# Binder variants against a YCII-related domain-containing protein

The binder covers a surface of the YCII-related domain-containing protein made of phenylalanine-bearing loops, adjoining helices and strands, and the C-terminal tail. Charged side chains lie among its hydrophobic patches. All structures and binding effects described here are computed rather than measured.

Target sequence: MPLFLLSVSYLTFFEEVEKHLPAHIAWLKQQYEQNIYLFFARKVPFTGGVCLAVAESALQMMEITETDPFRTNNVAKYDIQELDLTKINTPMLQEYASD

Starting design, a helical minibinder of 72 residues: MTMKEKIRAAAASAETIEDFEKIRKTFRPLIRAEFSDPKEFNENTNLLISLYYEFLRENGMSKDELFEFFAA

Folding the sequences together gives this model.
């Protein structure tokens, strides 16, 4: 199953993005619980987010991202890049997600 | 001082979550009043948001607790 890096960038005044945050967060949780999204992170500074995700094709990946409330309300754009994963340091990566 | 410099200076002075909430209430209307361009507005708003996030983390809030309130 192909692996994708997703970059989300806000397109509008952040006050408009904020209106859709609860729906977007619920949607992100759903993708994570379904094992579609493997991680998600906020950009620094908070101009959007980055996700690592899986889909059966680039077309399916695009279709999934188009269901994001940020996309359906036109407050963010996605950039989708397929990856061939070479190596991961899982213990160190998990440390960044931990408190 | 630039707006960003004012925001950073105020954030550095915060000692409590209540202090930072006062800072947020002060700066959000100032940013709205000064910047009509979305790029400049968002640069200042996102700086304020990321400094608030960092402050809450340093004051014991977990990433799970903050996920409900900050965009990924």
């Amino acid at each position: 199953m192909p692996l994708f890096l997703l970059s989300v960038s806000y397109l509008t005044f952040f006050e408009e993005v904020e209106k859709h945050l609860p729906a977007h967060i619920a949607w992100l949780k759903q993708q994570y619980e379904q094992n579609i999204y493997l991680f998600f992170a906020r950009k620094v500074p908070f101009t959007g987010g980055v996700c690592l995700a899986v889909a059966e094709s680039a077309l399916q990946m695009m279709e999934i991202t188009e269901t994001d409330p940020f996309r359906t309300n036109n407050v963010a754009k996605y950039d989708i890049q397929e990856l061939d994963l070479t190596k991961i340091n899982t213990p160190m990566l998990q440390e960044y997600a931990s408190d | 001082m630039t707006m960003k410099e004012k925001i950073r200076a105020a954030a550095a002075s915060a000692e409590t979550i209540e202090d930072f909430e006062k800072i947020r209430k002060t700066f959000r209307p100032l940013i709205r009043a000064e910047f009509s361009d979305p790029k400049e507005f968002n640069e200042n708003t996102n700086l304020l948001i990321s400094l608030y996030y960092e402050f809450l983390r340093e004051n014991g809030m977990s990433k799970d607790e903050l996920f409900e309130f900050f965009a990924a």

Each mutant is made from, and compared with, the parent sequence, meaning the best design up to that point.

## Helix 3 and its neighbours

The predicted affinity conferred by N46G far exceeds that of the parent sequence. In binder helix 3, Asn46 packs against target Phe46 and hydrogen-bonds to its backbone, whereas Gly46 makes a direct backbone-to-backbone bond. Removing the side chain probably lets the helix sit closer to this target loop. The edit is carried forward.

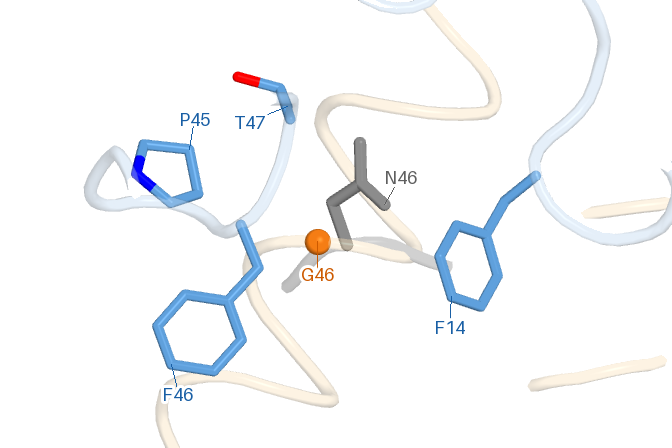
N46G beside target Phe14, Pro45, Phe46 and Thr47, with the old side chain gray, the new residue orange and target residues blue. Here and below, any dashes link polar atoms that lie close in one sampled model; the text follows the consensus of the predictions, so the two can differ.

The modelled effect of L47F/K63S on binding is unfavorable. Binder residue 47 only grazes target Pro45 in either form. In helix 4, Ser63 hydrogen-bonds to target Asp99 but gives up the lysine's packing there and its bond to the target Tyr96 backbone, perhaps for lack of reach.

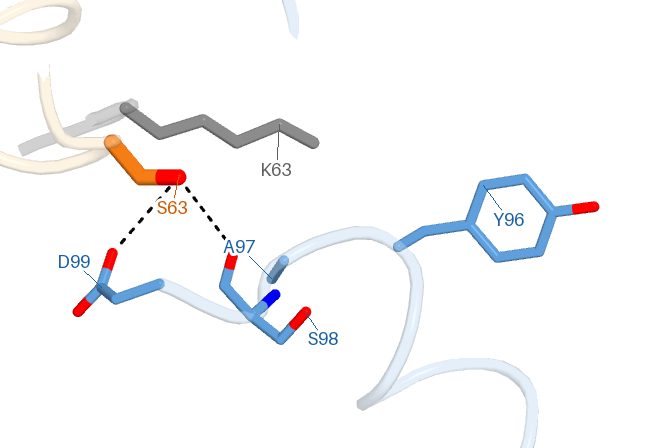
K63S beside target Tyr96 through Asp99.

With R32W/R57K/A71M, the binder is expected to hold the target far more loosely. Salt bridges from binder Arg32 to target Glu15 and from binder Arg57 to target Asp99 disappear, while Met71 meets target Ile25 as alanine does. Binder Asn42 also loses its packing against target Phe14. The bulky tryptophan may disturb that region, but its share is not isolated.

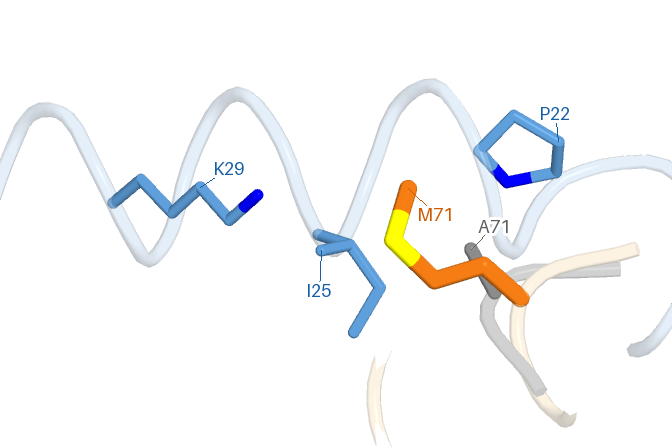
A71M near target Pro22, Ile25 and Lys29.

The binder bearing N42M/G46W/A71F is predicted to engage the target far less tightly than the parent sequence does. Met42 and Trp46 spread over the target around Tyr10 and Phe13, and residue 71 moves from target Ile25 to Leu21 and Phe70. This packing apparently cannot replace the hydrogen bonds from binder Asn42 to the target Thr12 and Phe14 backbones, and from Gly46 to target Phe46.

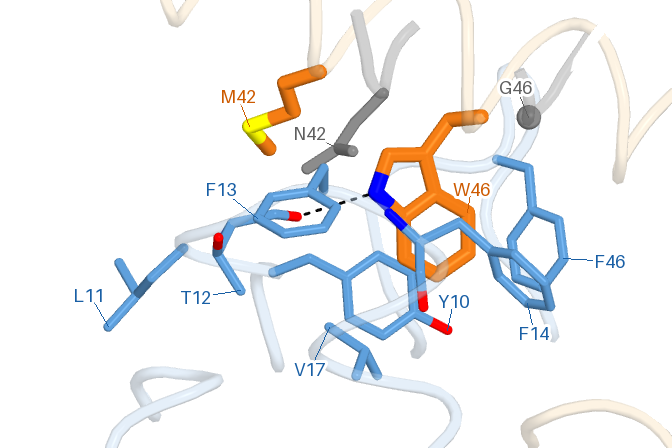
N42M/G46W among target Tyr10, Thr12, Phe13, Phe14 and Phe46.

The computed affinity of G46S/S50M falls far below that of the parent sequence. Both new side chains touch target Phe46, but the glycine's backbone bond is gone. Even serine may be too large for so close an approach, although Met50 could contribute.

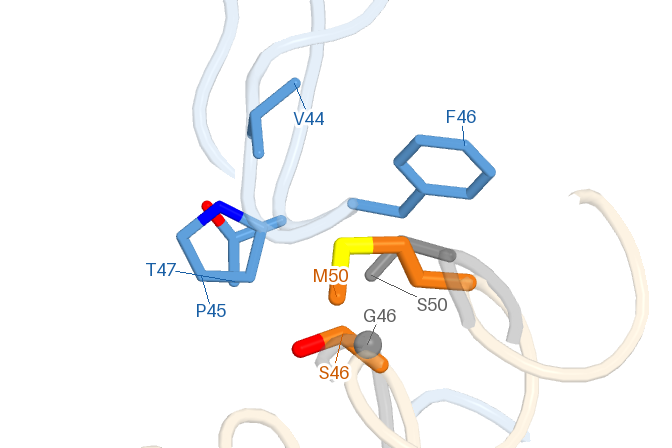
G46S/S50M against target Val44 through Thr47.

The predicted effect of N42L/G46M/L66P is strongly unfavorable. The binder cannot be placed reliably, so its contacts are unknown. Plausibly, leucine forfeits the hydrogen bonds of binder Asn42, methionine crowds the target loop, and proline distorts helix 4.

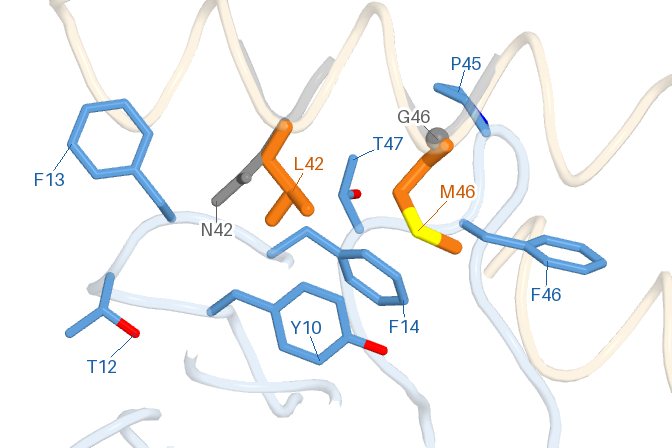
N42L/G46M laid onto the parent's pose, near target Thr12, Phe13, Phe14 and Phe46.

With N42S alone, the modelled binder holds the target far more loosely, and its placement is again uncertain. The amide of binder Asn42 bonds to the backbone at both target Thr12 and Phe14. Serine is also polar, but is probably too short to span these partners.

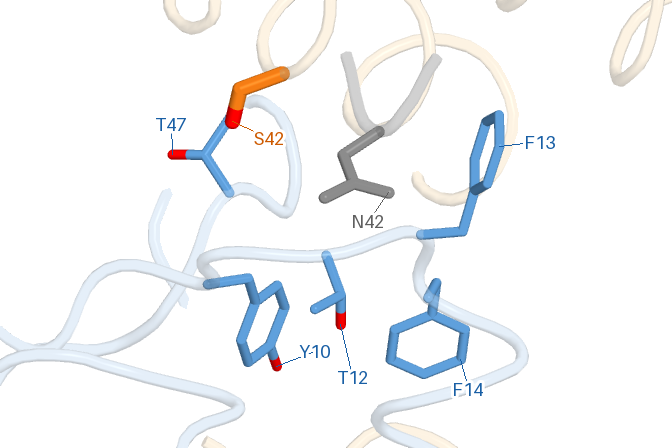
N42S near target Thr12, Phe13 and Phe14.

The I49W/F67Q mutant is expected to engage the target less tightly than the parent sequence does. Trp49 reaches target Leu21 as well as Phe14 and Phe46, but binder Thr45 loses its hold on Phe14. In helix 4, Phe67 rests against target Ile25, Lys29 and Phe40, a largely nonpolar patch that glutamine only skims. The salt bridge from binder Glu68 to target Lys29 also lapses.

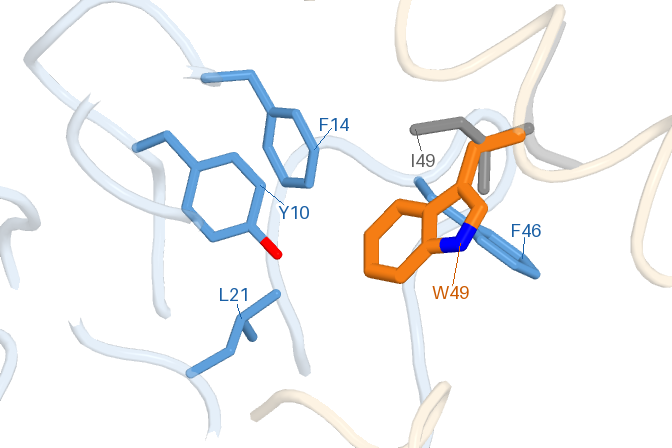
I49W among target Tyr10, Phe14, Leu21 and Phe46.

The predicted affinity conferred by T45S trails that of the parent sequence by a wide margin. Binder Thr45 sits against target Phe14, which serine scarcely reaches. The two differ by one methyl group, suggesting that this small hydrophobic contact matters greatly.

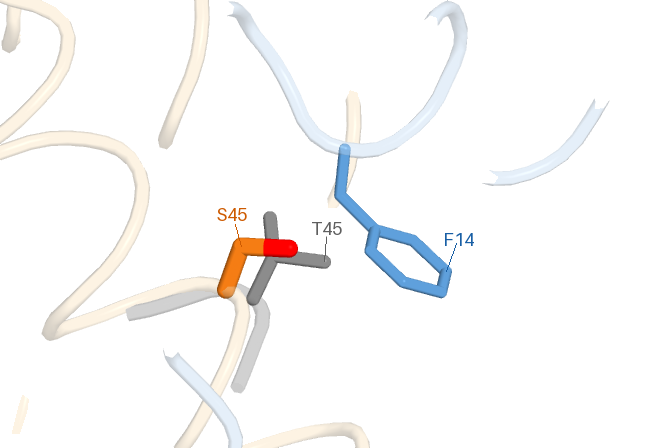
T45S beside target Phe14.

## The target's tail and the Phe13–Glu15 edge

The computed effect of K63R/A71V on binding is favorable. Arg63 lies along target Ala97 and Asp99 in place of the lysine's hydrogen bonds, and residue 71 shifts from target Ile25 to Phe14. Binder Ser50 gains a bond to the target Phe46 backbone, which may help offset the lost bridge from binder Arg57 to target Asp99. Both edits are kept.

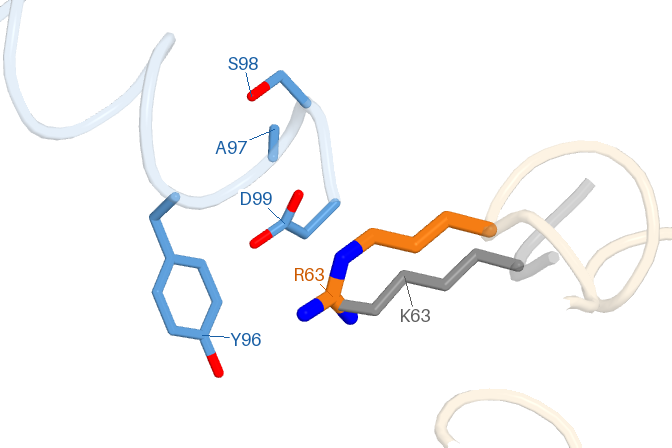
K63R beside target Tyr96 through Asp99.

Once F41A/S62T/V71G is introduced, the binder is predicted to bind more tightly. Binder Ala41 keeps contact with target Phe13 but leaves Glu15, which gains a salt bridge with binder Arg28, possibly because the ring no longer intervenes. In the binder's loops, Thr62 picks up target Asp99 and Gly71 only brushes the surface. All three edits join the parent sequence.

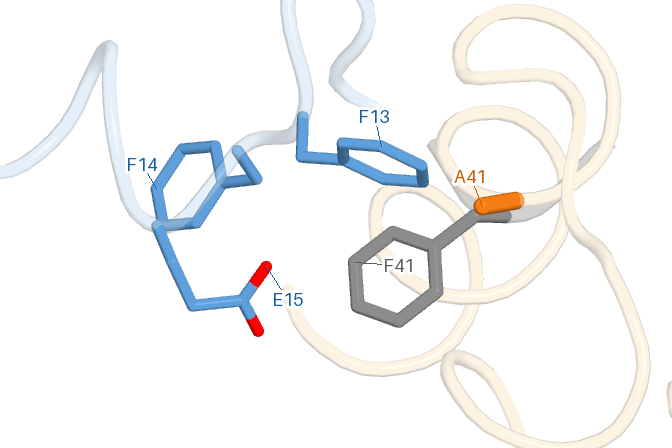
F41A near target Phe13, Phe14 and Glu15.

The binder bearing R24V/R32L/Y53I is modelled to engage the target more tightly than the parent sequence does. In helix 2, residue 24 makes no lasting contact in either form, and Leu32 retains packing against target Phe13 and Glu15 without the salt bridge. In helix 3, Ile53 still meets target Arg42, trading a hydrogen bond there for contact with target Phe46. Aliphatic packing seems sufficient at both sites, and all three edits are retained.

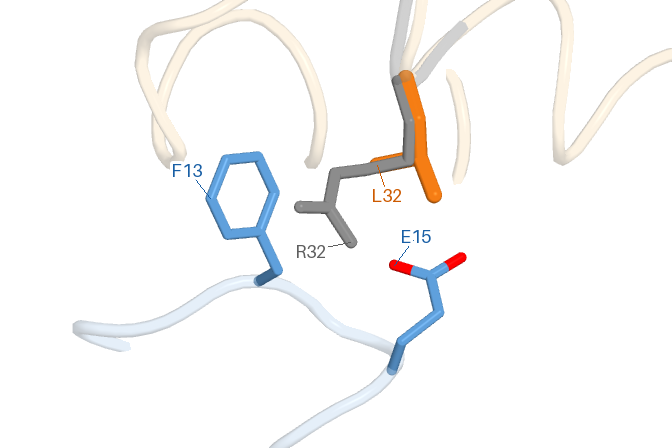
R32L against target Phe13 and Glu15.

## Helix 4 and the interface rim

The expected affinity of E43R/L66D/E68Q is far lower than that of the parent sequence. Binder residues 43 and 66 remain marginal to the interface, and Gln68 drops the salt bridge to target Lys29. Binder Ile53, Thr62 and Arg63 each lose a contact too, suggesting that a charge in place of Leu66 may unsettle helix 4 and its surroundings.

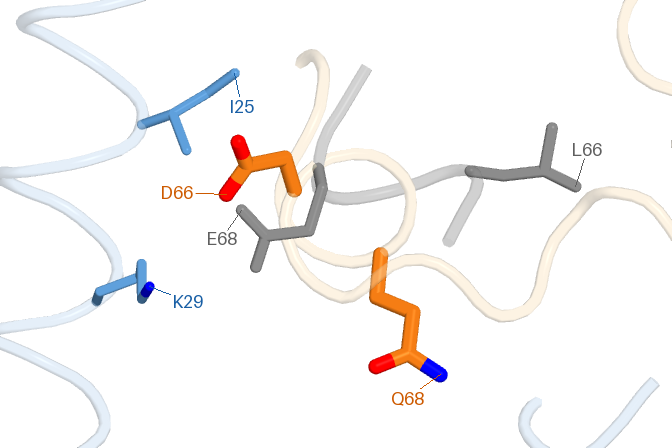
L66D/E68Q near target Ile25 and Lys29, with the old binder laid onto the new pose.

The predicted effect of E43F is essentially null. Binder Phe43 leans on target Pro45, which glutamate hardly reaches, but extra packing at this edge appears to add little. The parent sequence stays as it is.

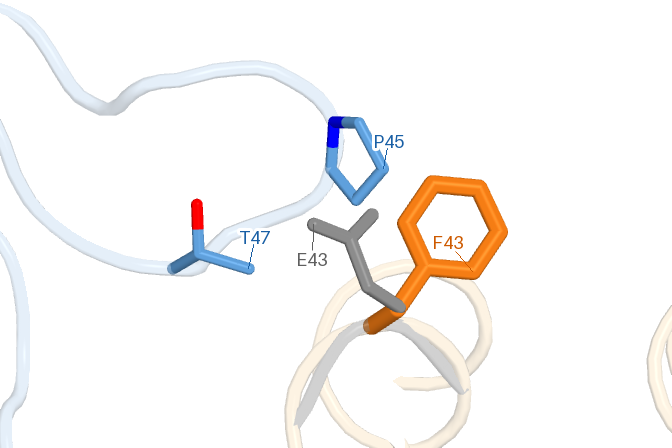
E43F beside target Pro45 and Thr47.

With L66F, computed binding is far looser. Binder Phe66 makes fuller contact with target Arg42 than leucine does, but binder Arg57 now lies near that same positive charge, and Ile53 parts from target Phe46. The larger ring seems to gain its contact at its neighbours' expense.

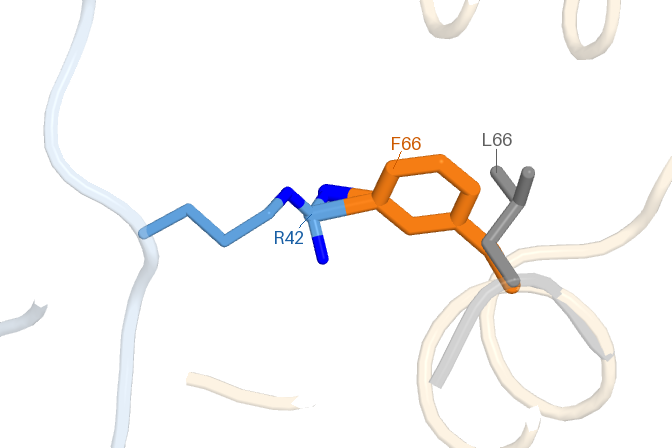
L66F against target Arg42.

The binder bearing I49M/R63M is predicted to engage the target about as tightly as the parent sequence does. Met49 preserves contact with target Phe14 and Phe46. Met63 loses the arginine's bonds to the target Tyr96 and Ala97 backbones, yet still lies against Ala97 and bonds through its own backbone to Asp99. Length may matter more than charge here. Neither edit is kept.

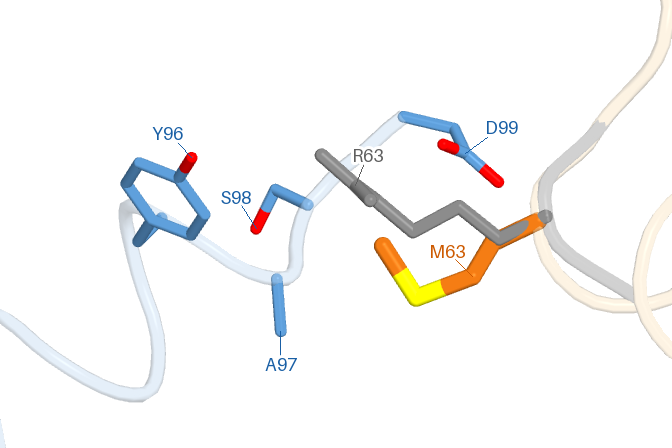
R63M beside target Tyr96 through Asp99.

## Around the target's Phe13 loop

The modelled affinity conferred by A41M trails that of the parent sequence. Methionine touches target Phe13 as alanine does, but binder Leu32 loses Phe13, and binder Asn42 loses its packing against Phe13 and Phe14. The longer side chain probably props these neighbours away from the target.

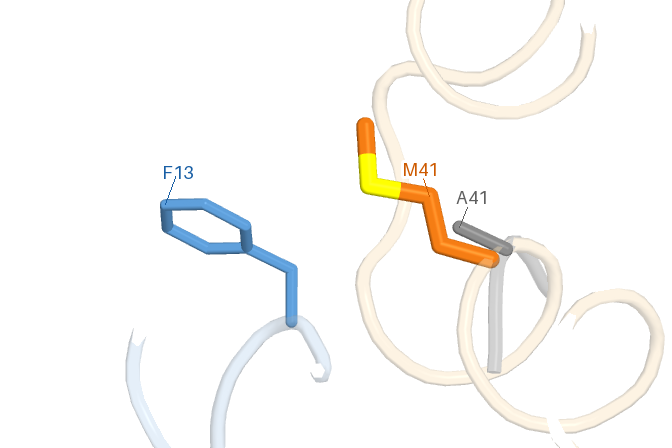
A41M against target Phe13.

The expected effect of L32A/E43R/A72G on binding is unfavorable. Ala32 no longer reaches target Phe13 or Glu15, Arg43 stays peripheral, and Gly72 exchanges packing against target Phe40 for glancing contacts. Binder Ile49 also loses target Phe14, though binder Phe70 gains target Phe46. Reduced hydrophobic contact is a plausible cause.

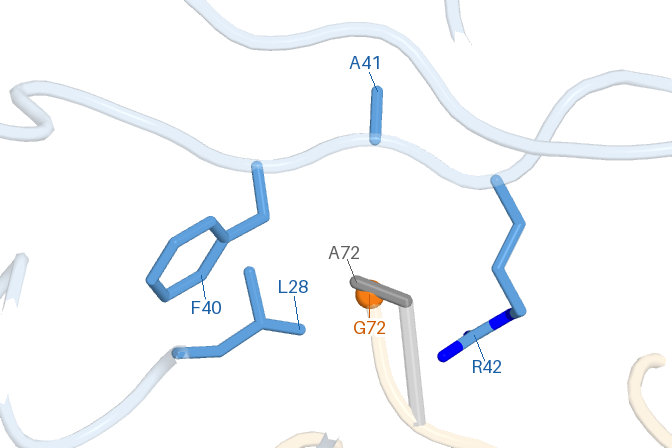
A72G near target Leu28, Phe40, Ala41 and Arg42.

With P38I/S50Y/E68M, the binder is predicted to bind much as before. Ile38 covers target Thr12 and Phe13 as proline does, Tyr50 swaps a bond to the target Phe46 backbone for contact with Val44, and Met68 forgoes the bridge to target Lys29. These changes may be minor or may cancel, and none is carried forward.

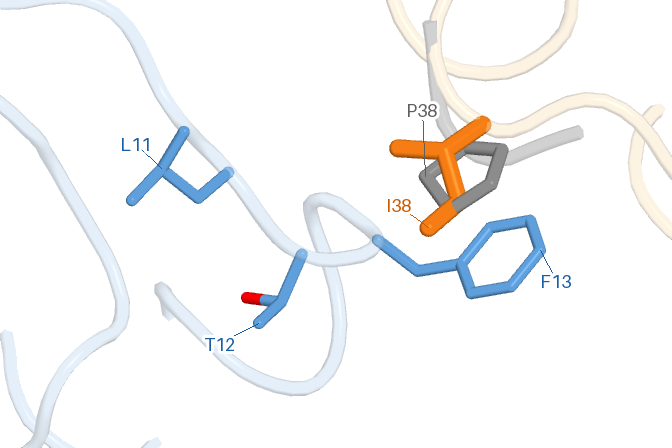
P38I beside target Leu11, Thr12 and Phe13.

## The interface as a whole

The best design in the series carries R24V/R32L/F41A/N46G/Y53I/S62T/K63R/A71G, and its predicted binding is far better than that of the start.

Final sequence: MTMKEKIRAAAASAETIEDFEKIVKTFRPLILAEFSDPKEANENTGLLISLYIEFLRENGMTRDELFEFFGA

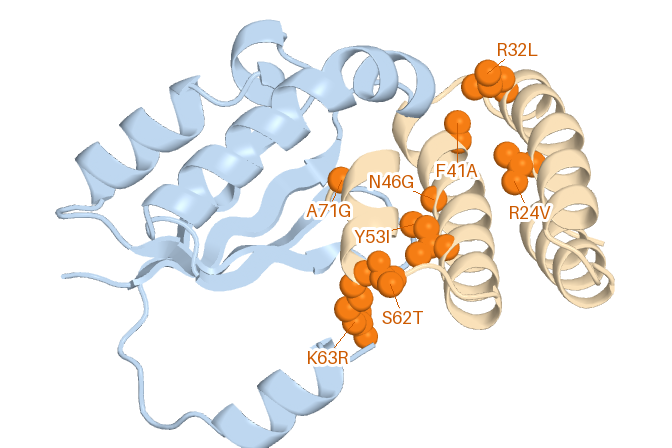
The final complex, with the target pale blue, the binder pale orange and side chains that differ from the start as orange spheres.

The predictions favor a binder whose helix 3 lies close to the target's exposed backbone. Binder Asn42 bonds to target Thr12 and Phe14, Thr45 packs against target Phe14, and Gly46 meets target Phe46 backbone to backbone. Around this core, they favor a small residue at binder position 41, medium-sized hydrophobic side chains at 32, 49 and 53, a long one at 63 for the target's tail, and Phe67 over target Ile25 and Phe40. Apart from position 41, these outer preferences rest on combined edits and are less certain.

Binder positions 38, 43, 50 and 68 tolerate at least some change, and the salt bridges from 32, 57 and 68 appear dispensable. The predictions argue against replacing binder Asn42, trimming Thr45, restoring a side chain at 46, or adding bulk at 41. They also favor leaving binder Leu66 in place, although it hardly meets the target.